# Changing a nanobody against a bacterial glyoxalase

Target, a bacterial glyoxalase: MTGVDFVALQVRDLEAAAAFYEKRLGLRRNPAGPPHAVVFATEPIPFAVREPLPGVDLESVPRPGLGVALWFKTDDAQRLHDELAAAGVPILSDPVDGPFGRTFSFSDPDGYAVTVHDR

Starting nanobody, numbered sequentially along the chain: QVQLQESGGGLVQPGGSLRLSCAASGFSISNALMSWVRQAPGEGREWVSSIDGFTGRIWYADSVKGRFTIARDNVKNTLYLLMDSLKSDDTAVYYCAKLPSRYDVDPGVYWGQGTQVTVSS

Co-folded model of the target and the binder:
């Protein structure tokens, strides 16, 4: 076994979520993805959003992914924060300097908590 | 219901020492990234030091390295900052904080009320 090699989030509106990660976080779509998901060419592993599986009611889940910490590294956390805040993205915690550089957290369109850091 | 309460600040001469304490409640500091952050008048917040309660790893900002020591007492659920060789530019409000950690799924930052440290001759 080599480890975790893929992460996918179930989302309410596939194109809206995919556009968010592409436009706001600058992730690049993999054009060869399946019809019910968008896979991003991220490193070290692929990251994806997908339509909900049958029986999943995302509207009833106030914070999906509660037991998971999602961390993305960027070159400039303050700039990304300022862009997201200007775009009306809910900021869950304001930028703070710490051992992992400048770090902040935001809510994606489906309520997933995402943390960003720059060192 | 995370609560952080700092104490131990005061007025001290250059070269002096102070010990700050931060009593934590509503969570265990042994599961958290605990930090000291300071804010001088008219300045932004400056990260000072952190300890990862889970791993025990310690970080210091370059500006305080060799002069300040972060420590904890897990039984008392209390964080400390031992400040030696104080300089006038160490004058600030010192905040205890719980910062986000990869080992903690809560993305929040939690702050104490702050304790004033004044270094003047």
């Amino acid at each position: 076994m080599t480890g975790v090699d893929f992460v996918a989030l179930q989302v309410r509106d596939l194109e809206a979520a995919a556009a968010f990660y592409e436009k706001r976080l600058g992730l690049r779509r993999n054009p060869a993805g399946p019809p019910h998901a968008v896979v991003f060419a991220t490193e070290p592993i692929p990251f994806a959003v997908r339509e909900p599986l049958p029986g999943v009611d995302l509207e009833s889940v106030p914070r999906p992914g509660l037991g998971v910490a999602l961390w993305f590294k960027t070159d400039d956390a303050q700039r990304l924060h300022d862009e997201l805040a200007a775009a009306g993205v809910p900021i869950l915690s304001d930028p703070v300097d710490g051992p992992f550089g400048r770090t902040f957290s935001f809510s994606d369109p489906d309520g997933y908590a995402v943390t960003v850091h720059d060192r | 219901q995370v609560q952080l309460q700092e104490s131990g600040g005061g007025l001290v001469q250059p070269g002096g020492s102070l010990r700050l304490s931060c009593a934590a409640s509503g969570f265990s500091i042994s599961n958290a990234l605990m930090s000291w952050v300071r804010q001088a008048p008219g300045e932004g917040r400056e990260w000072v030091s952190s300890i990862d309660g889970f791993t025990g790893r310690i970080w210091y900002a370059d500006s305080v390295k060799g002069r300040f020591t972060i420590a904890r007492d897990n039984v008392k659920n209390t964080l400390y900052l031992l400040m030696d060789s104080l300089k006038s530019d160490d004058t600030a409000v010192y905040y205890c904080a719980k910062l986000p950690s990869r080992y903690d799924v809560d993305p929040g930052v939690y702050w104490g009320q702050g304790t004033q440290v004044t270094v003047s001759s």

All structures and shifts in binding described here came from computation, not from experiment.

## S50M

Replacing Ser50 in the nanobody's CDR2 with methionine made computed binding drop sharply. Serine had rested against the target's Pro99. Methionine reached Gly98 as well, but the nanobody's framework residue Trp47 lost its contacts with target Asp97, Gly98 and Pro99. The longer side chain probably crowded that loop away from the tryptophan. The starting design remained the baseline.

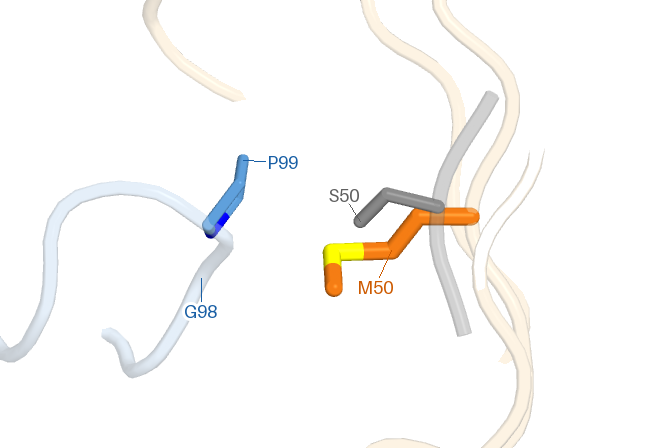
S50M beside target Gly98 and Pro99, with the old side chain in gray, the new one in orange and target residues in blue. These views use one predicted model apiece and draw its polar contacts as dashes; the description keeps to bonds found in a majority of the models.

## S101L and V109N

Two CDR3 changes, S101L and V109N, together left predicted affinity about where it was. Ser101 had only grazed the target's Trp71, whereas leucine lay against target Phe100. Asn109 kept valine's contact with target Ser93 and added a hydrogen bond to the backbone of Asp94. Elsewhere, the nanobody's Pro107 met target Ala113, while its Trp59 lost Phe100. Gains and losses may have cancelled, and neither change was kept.

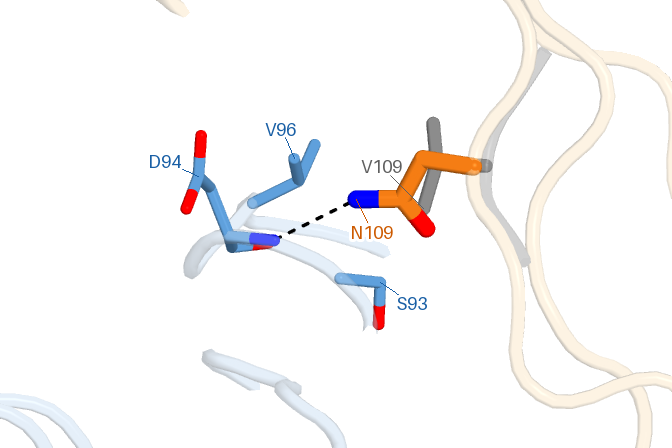
V109N with target Ser93, Asp94 and Val96.

## S50L

With S50L in CDR2, the variant ranked far worse and was dropped. It could not be placed reliably on the target, so there were no new contacts to examine. Since methionine had also fared badly here, the space beside target Pro99 seemed to suit only a small side chain.

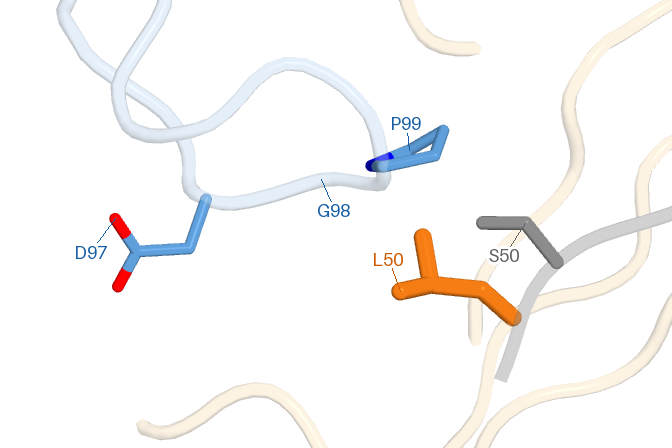
S50L with target Asp97, Gly98 and Pro99.

## V105P and V109I

Predicted affinity rose when V105P and V109I were made together in CDR3. Val105 had lain along the target loop of Gly67, Val68 and Ala69, and proline kept the first two of these contacts. Ile109 still touched target Ser93 and, being one carbon larger than valine, also reached Val96. The nanobody's Pro107 gained a contact with target Ala113.

Added hydrophobic contact or a stiffer CDR3 could have explained the gain, but this variant alone could not separate the two changes. Both entered the baseline.

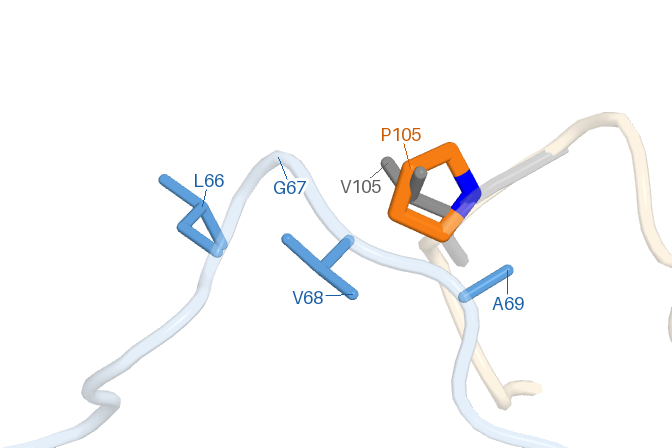
V105P with target Leu66, Gly67, Val68 and Ala69.

## G108H

The CDR3 change G108H was predicted to be helpful. Glycine, having no side chain, had made only glancing contact with the target's Leu92 and Ser93. Histidine settled against Leu92, plausibly covering exposed hydrophobic surface. That apparently outweighed the loss of contact between the nanobody's Pro100 and target Trp71, and His108 was carried forward.

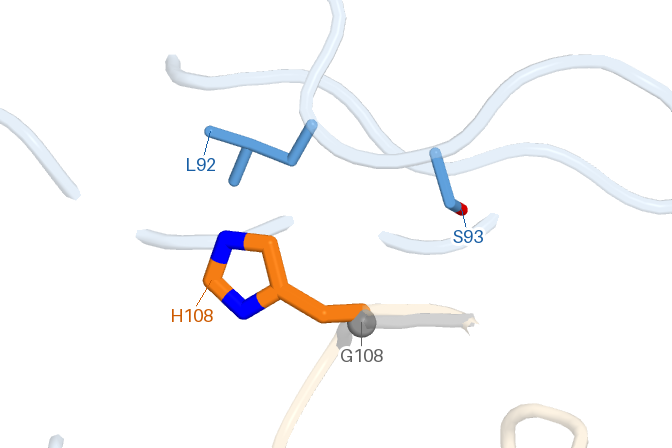
G108H with target Leu92 and Ser93.

## L33R

In CDR1, L33R brought a steep fall in predicted affinity. Leucine had sat against the target's Pro99, and arginine lay against the neighboring Phe100 instead. A compact hydrophobic side chain is a natural partner for a proline ring, and a long, charged one was probably costly to bury in this nonpolar patch. Leu33 stayed.

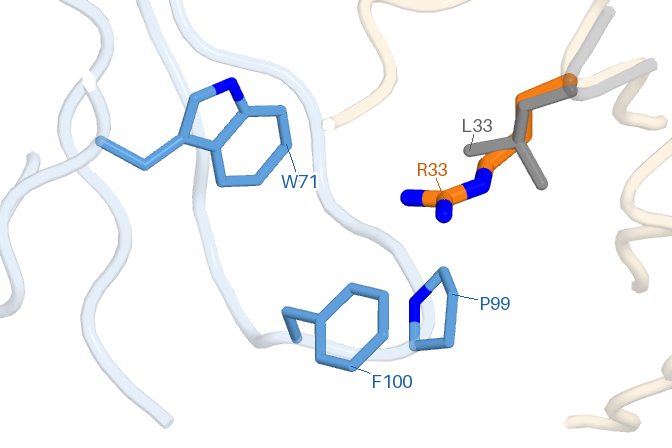
L33R with target Trp71, Pro99 and Phe100.

## L99F

The variant carrying L99F in CDR3 ranked about level with the baseline. In that baseline, Leu99 only brushed the target's Val96 and Asp97. The larger phenylalanine made fuller contact with Val96, but this brought no clear advantage, and the change was not adopted.

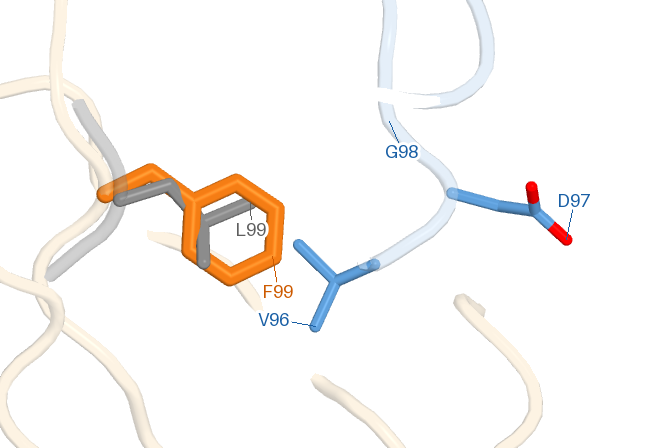
L99F with target Val96, Asp97 and Gly98.

## S101Y and P105E

Combining S101Y and P105E in CDR3 was predicted to be very harmful. Tyr101, like the serine before it, hardly touched target Trp71. Glu105 retained proline's contacts with target Gly67 and Val68, added Leu66 and formed a salt bridge with Arg63.

These contacts did not explain the loss. Placing a charge against a largely nonpolar loop may have been costly, or the tyrosine may have fitted poorly. A new salt bridge was evidently no guarantee of a better design, and both changes were discarded.

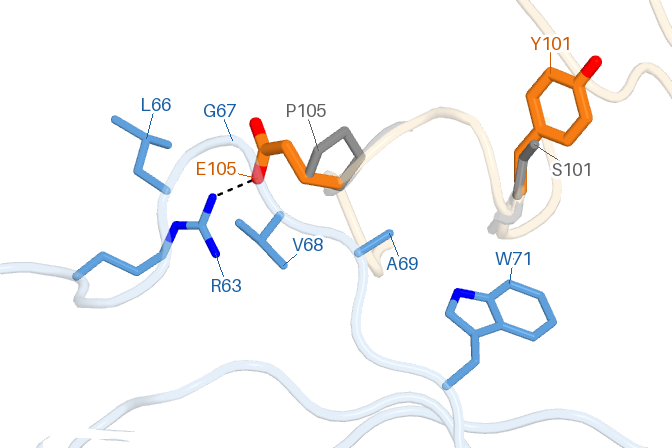
P105E and S101Y with target Arg63, the Leu66 to Ala69 loop and Trp71.

## R102E and P105V

Computed binding went down with R102E and P105V, both in CDR3. Arg102 had lain against the target's Trp71 and Phe100 while hydrogen bonding to His117. Glutamate, shorter and opposite in charge, held on to Trp71 alone. Val105 touched target Gly67 and Val68 just as proline had, so the loss of arginine looked the likelier cause. The baseline was unchanged.

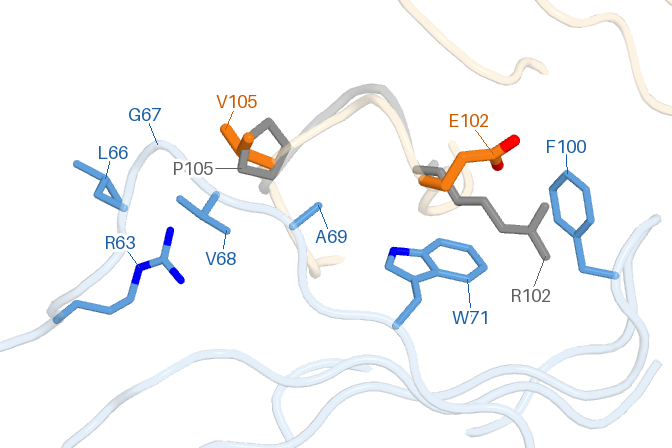
P105V and R102E with target Arg63, the Leu66 to Ala69 loop, Trp71 and Phe100.

## T55S

T55S in CDR2 was predicted to be harmless, though of no benefit. Neither threonine nor serine made lasting contact with the target, so removing a methyl group presumably mattered little. The baseline kept Thr55.

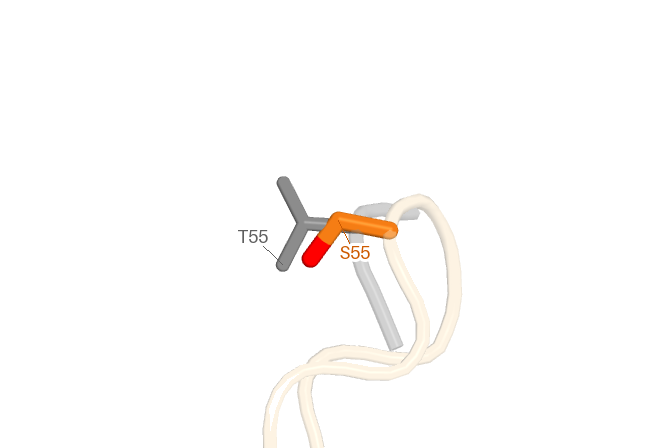
T55S, with no target residue close enough to be drawn.

## P105V

On its own, the CDR3 reversion P105V made no real difference to predicted affinity. Valine covered target Gly67 and Val68, as proline did, and also touched Ala69. Pro105 stayed in the baseline.

This result helped to interpret two earlier pairs. If valine and proline were interchangeable here, then R102E probably caused the loss when paired with P105V, and V109I probably supplied the gain when paired with V105P.

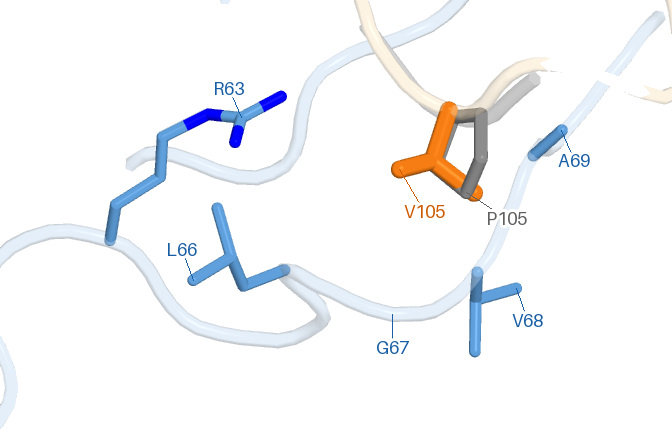
P105V with target Arg63 and the Leu66 to Ala69 loop.

## P107M

The CDR3 variant P107M ranked far below the baseline. Proline had nestled against the target's Leu92 and Ala113, with its backbone hydrogen bonded to target Ser93 and Ser105. Methionine kept Ala113 and the bond to Ser93, but lost Leu92 and touched Ser105 without bonding to it. Renewed contact between the nanobody's Pro100 and target Trp71 did not compensate. The rigid ring at position 107 likely held the backbone in place for both bonds, and it was retained.

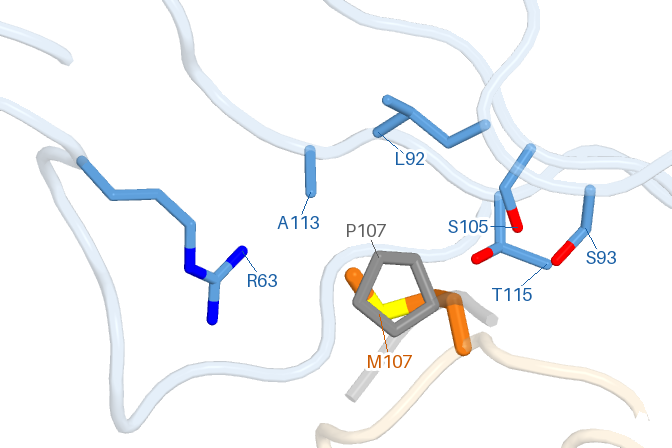
P107M with target Arg63, Leu92, Ser93, Ser105, Ala113 and Thr115.

## L99F and S101M

Computed binding went up when L99F was paired with S101M in CDR3. Phe99 again made firmer contact with target Val96 than leucine had. Ser101 had merely skimmed target Ala69 and Trp71, whereas methionine reached Phe100, which lost its contact with the nanobody's Trp59.

Because L99F alone had been neutral on the same baseline, the gain appeared to need Met101, by itself or together with Phe99. Leucine at 101 had also reached Phe100 without an overall gain, so methionine's flexibility or the different accompanying changes may have mattered. Both Phe99 and Met101 joined the baseline.

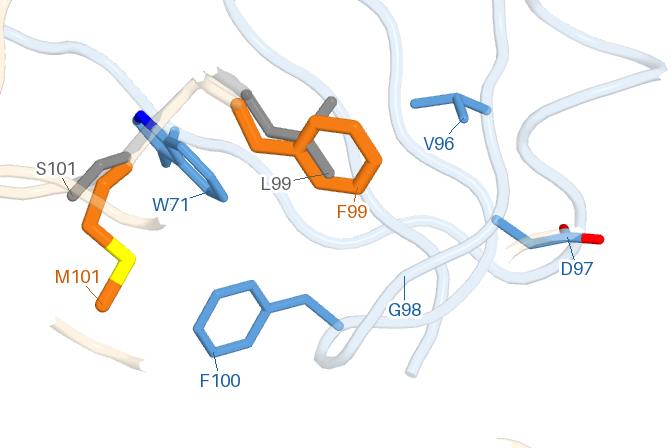
L99F and S101M with target Trp71, Val96, Asp97, Gly98 and Phe100.

## R102M and D104W

The CDR3 pair R102M and D104W lowered predicted affinity. Met102 preserved arginine's contacts with the target's Trp71 and Phe100 but lacked the hydrogen bond to His117. Asp104 had scarcely reached target Ala69, and tryptophan found no stable partner. The missing bond was a plausible cause, in line with R102E, although a cost from the bulky tryptophan could not be excluded. Neither change was kept.

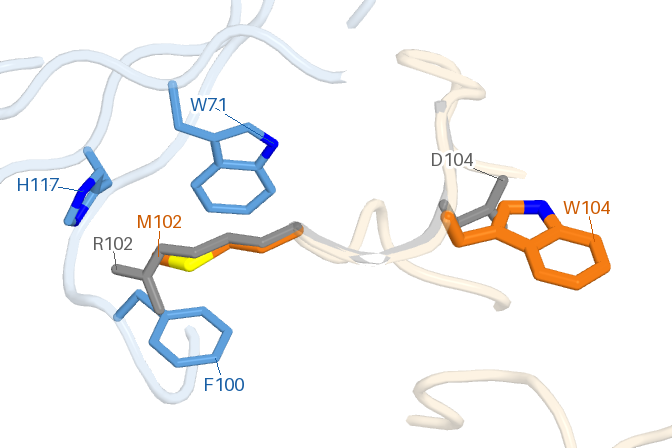
R102M and D104W with target Trp71, Phe100 and His117.

## L33K and R102G

With L33K in CDR1 and R102G in CDR3, the design ranked much worse. No reliable bound arrangement emerged, so the explanation rested on what had been removed: leucine's contact with target Pro99, and arginine's with target Trp71, Phe100 and His117. Earlier variants suggested that both positions were sensitive, but the damage could not be divided between them. The baseline stood.

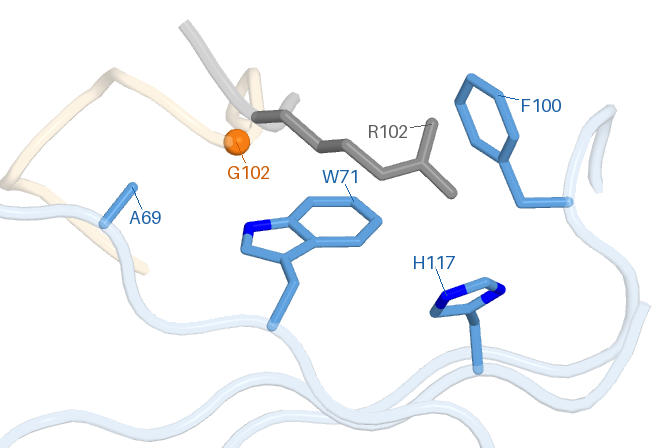
R102G, with the variant laid onto the earlier design's pose, beside target Ala69, Trp71, Phe100 and His117.

## M101G

Removing a CDR3 side chain through M101G was predicted to be harmful. Methionine's contact with target Phe100 disappeared, and glycine only grazed Ala69 and Trp71. The nanobody's Trp59 returned to Phe100 but apparently could not replace it. This supported a real contribution from Met101, which was kept.

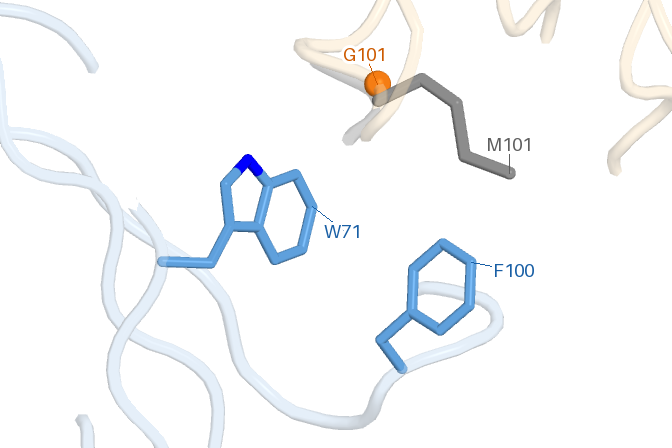
M101G with target Trp71 and Phe100.

## The final design

The best design carried L99F, S101M, V105P, G108H and V109I. It ranked far better than the starting nanobody, and its interface was predicted with confidence.

Final nanobody: QVQLQESGGGLVQPGGSLRLSCAASGFSISNALMSWVRQAPGEGREWVSSIDGFTGRIWYADSVKGRFTIARDNVKNTLYLLMDSLKSDDTAVYYCAKFPMRYDPDPHIYWGQGTQVTVSS

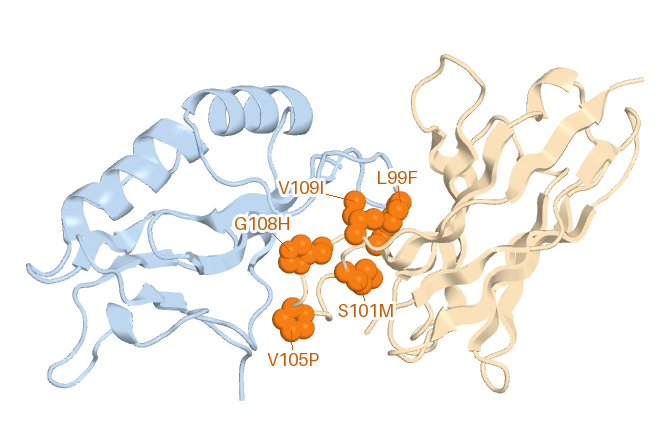
The whole final complex, with the target in pale blue, the nanobody in pale orange and the side chains that differ from the start as orange spheres.

## What this target wanted from a binder

Around the target's Pro99, the predictions favored keeping the nanobody's hydrophobic Leu33, Trp47 and Trp59, with a small serine at position 50. In CDR3 they favored two apparent anchors. Arg102 combined contact with the target's aromatic Trp71 and Phe100 and a hydrogen bond to His117, while Pro107 made backbone hydrogen bonds to target Ser93 and Ser105.

The predicted gains came with larger side chains that reached nearby nonpolar surface: Met101 on target Phe100, His108 on Leu92 and probably Ile109 on Val96. Phe99 also met Val96 but showed no benefit alone. Nanobody position 105 accepted proline or valine, and position 55 threonine or serine.

The predictions argued against bulk at nanobody position 50, positive charge at 33, glycine at 101 and methionine in place of Pro107. Replacing Arg102, or combining Tyr101 with Glu105, was also disfavored, though that evidence came only from paired changes.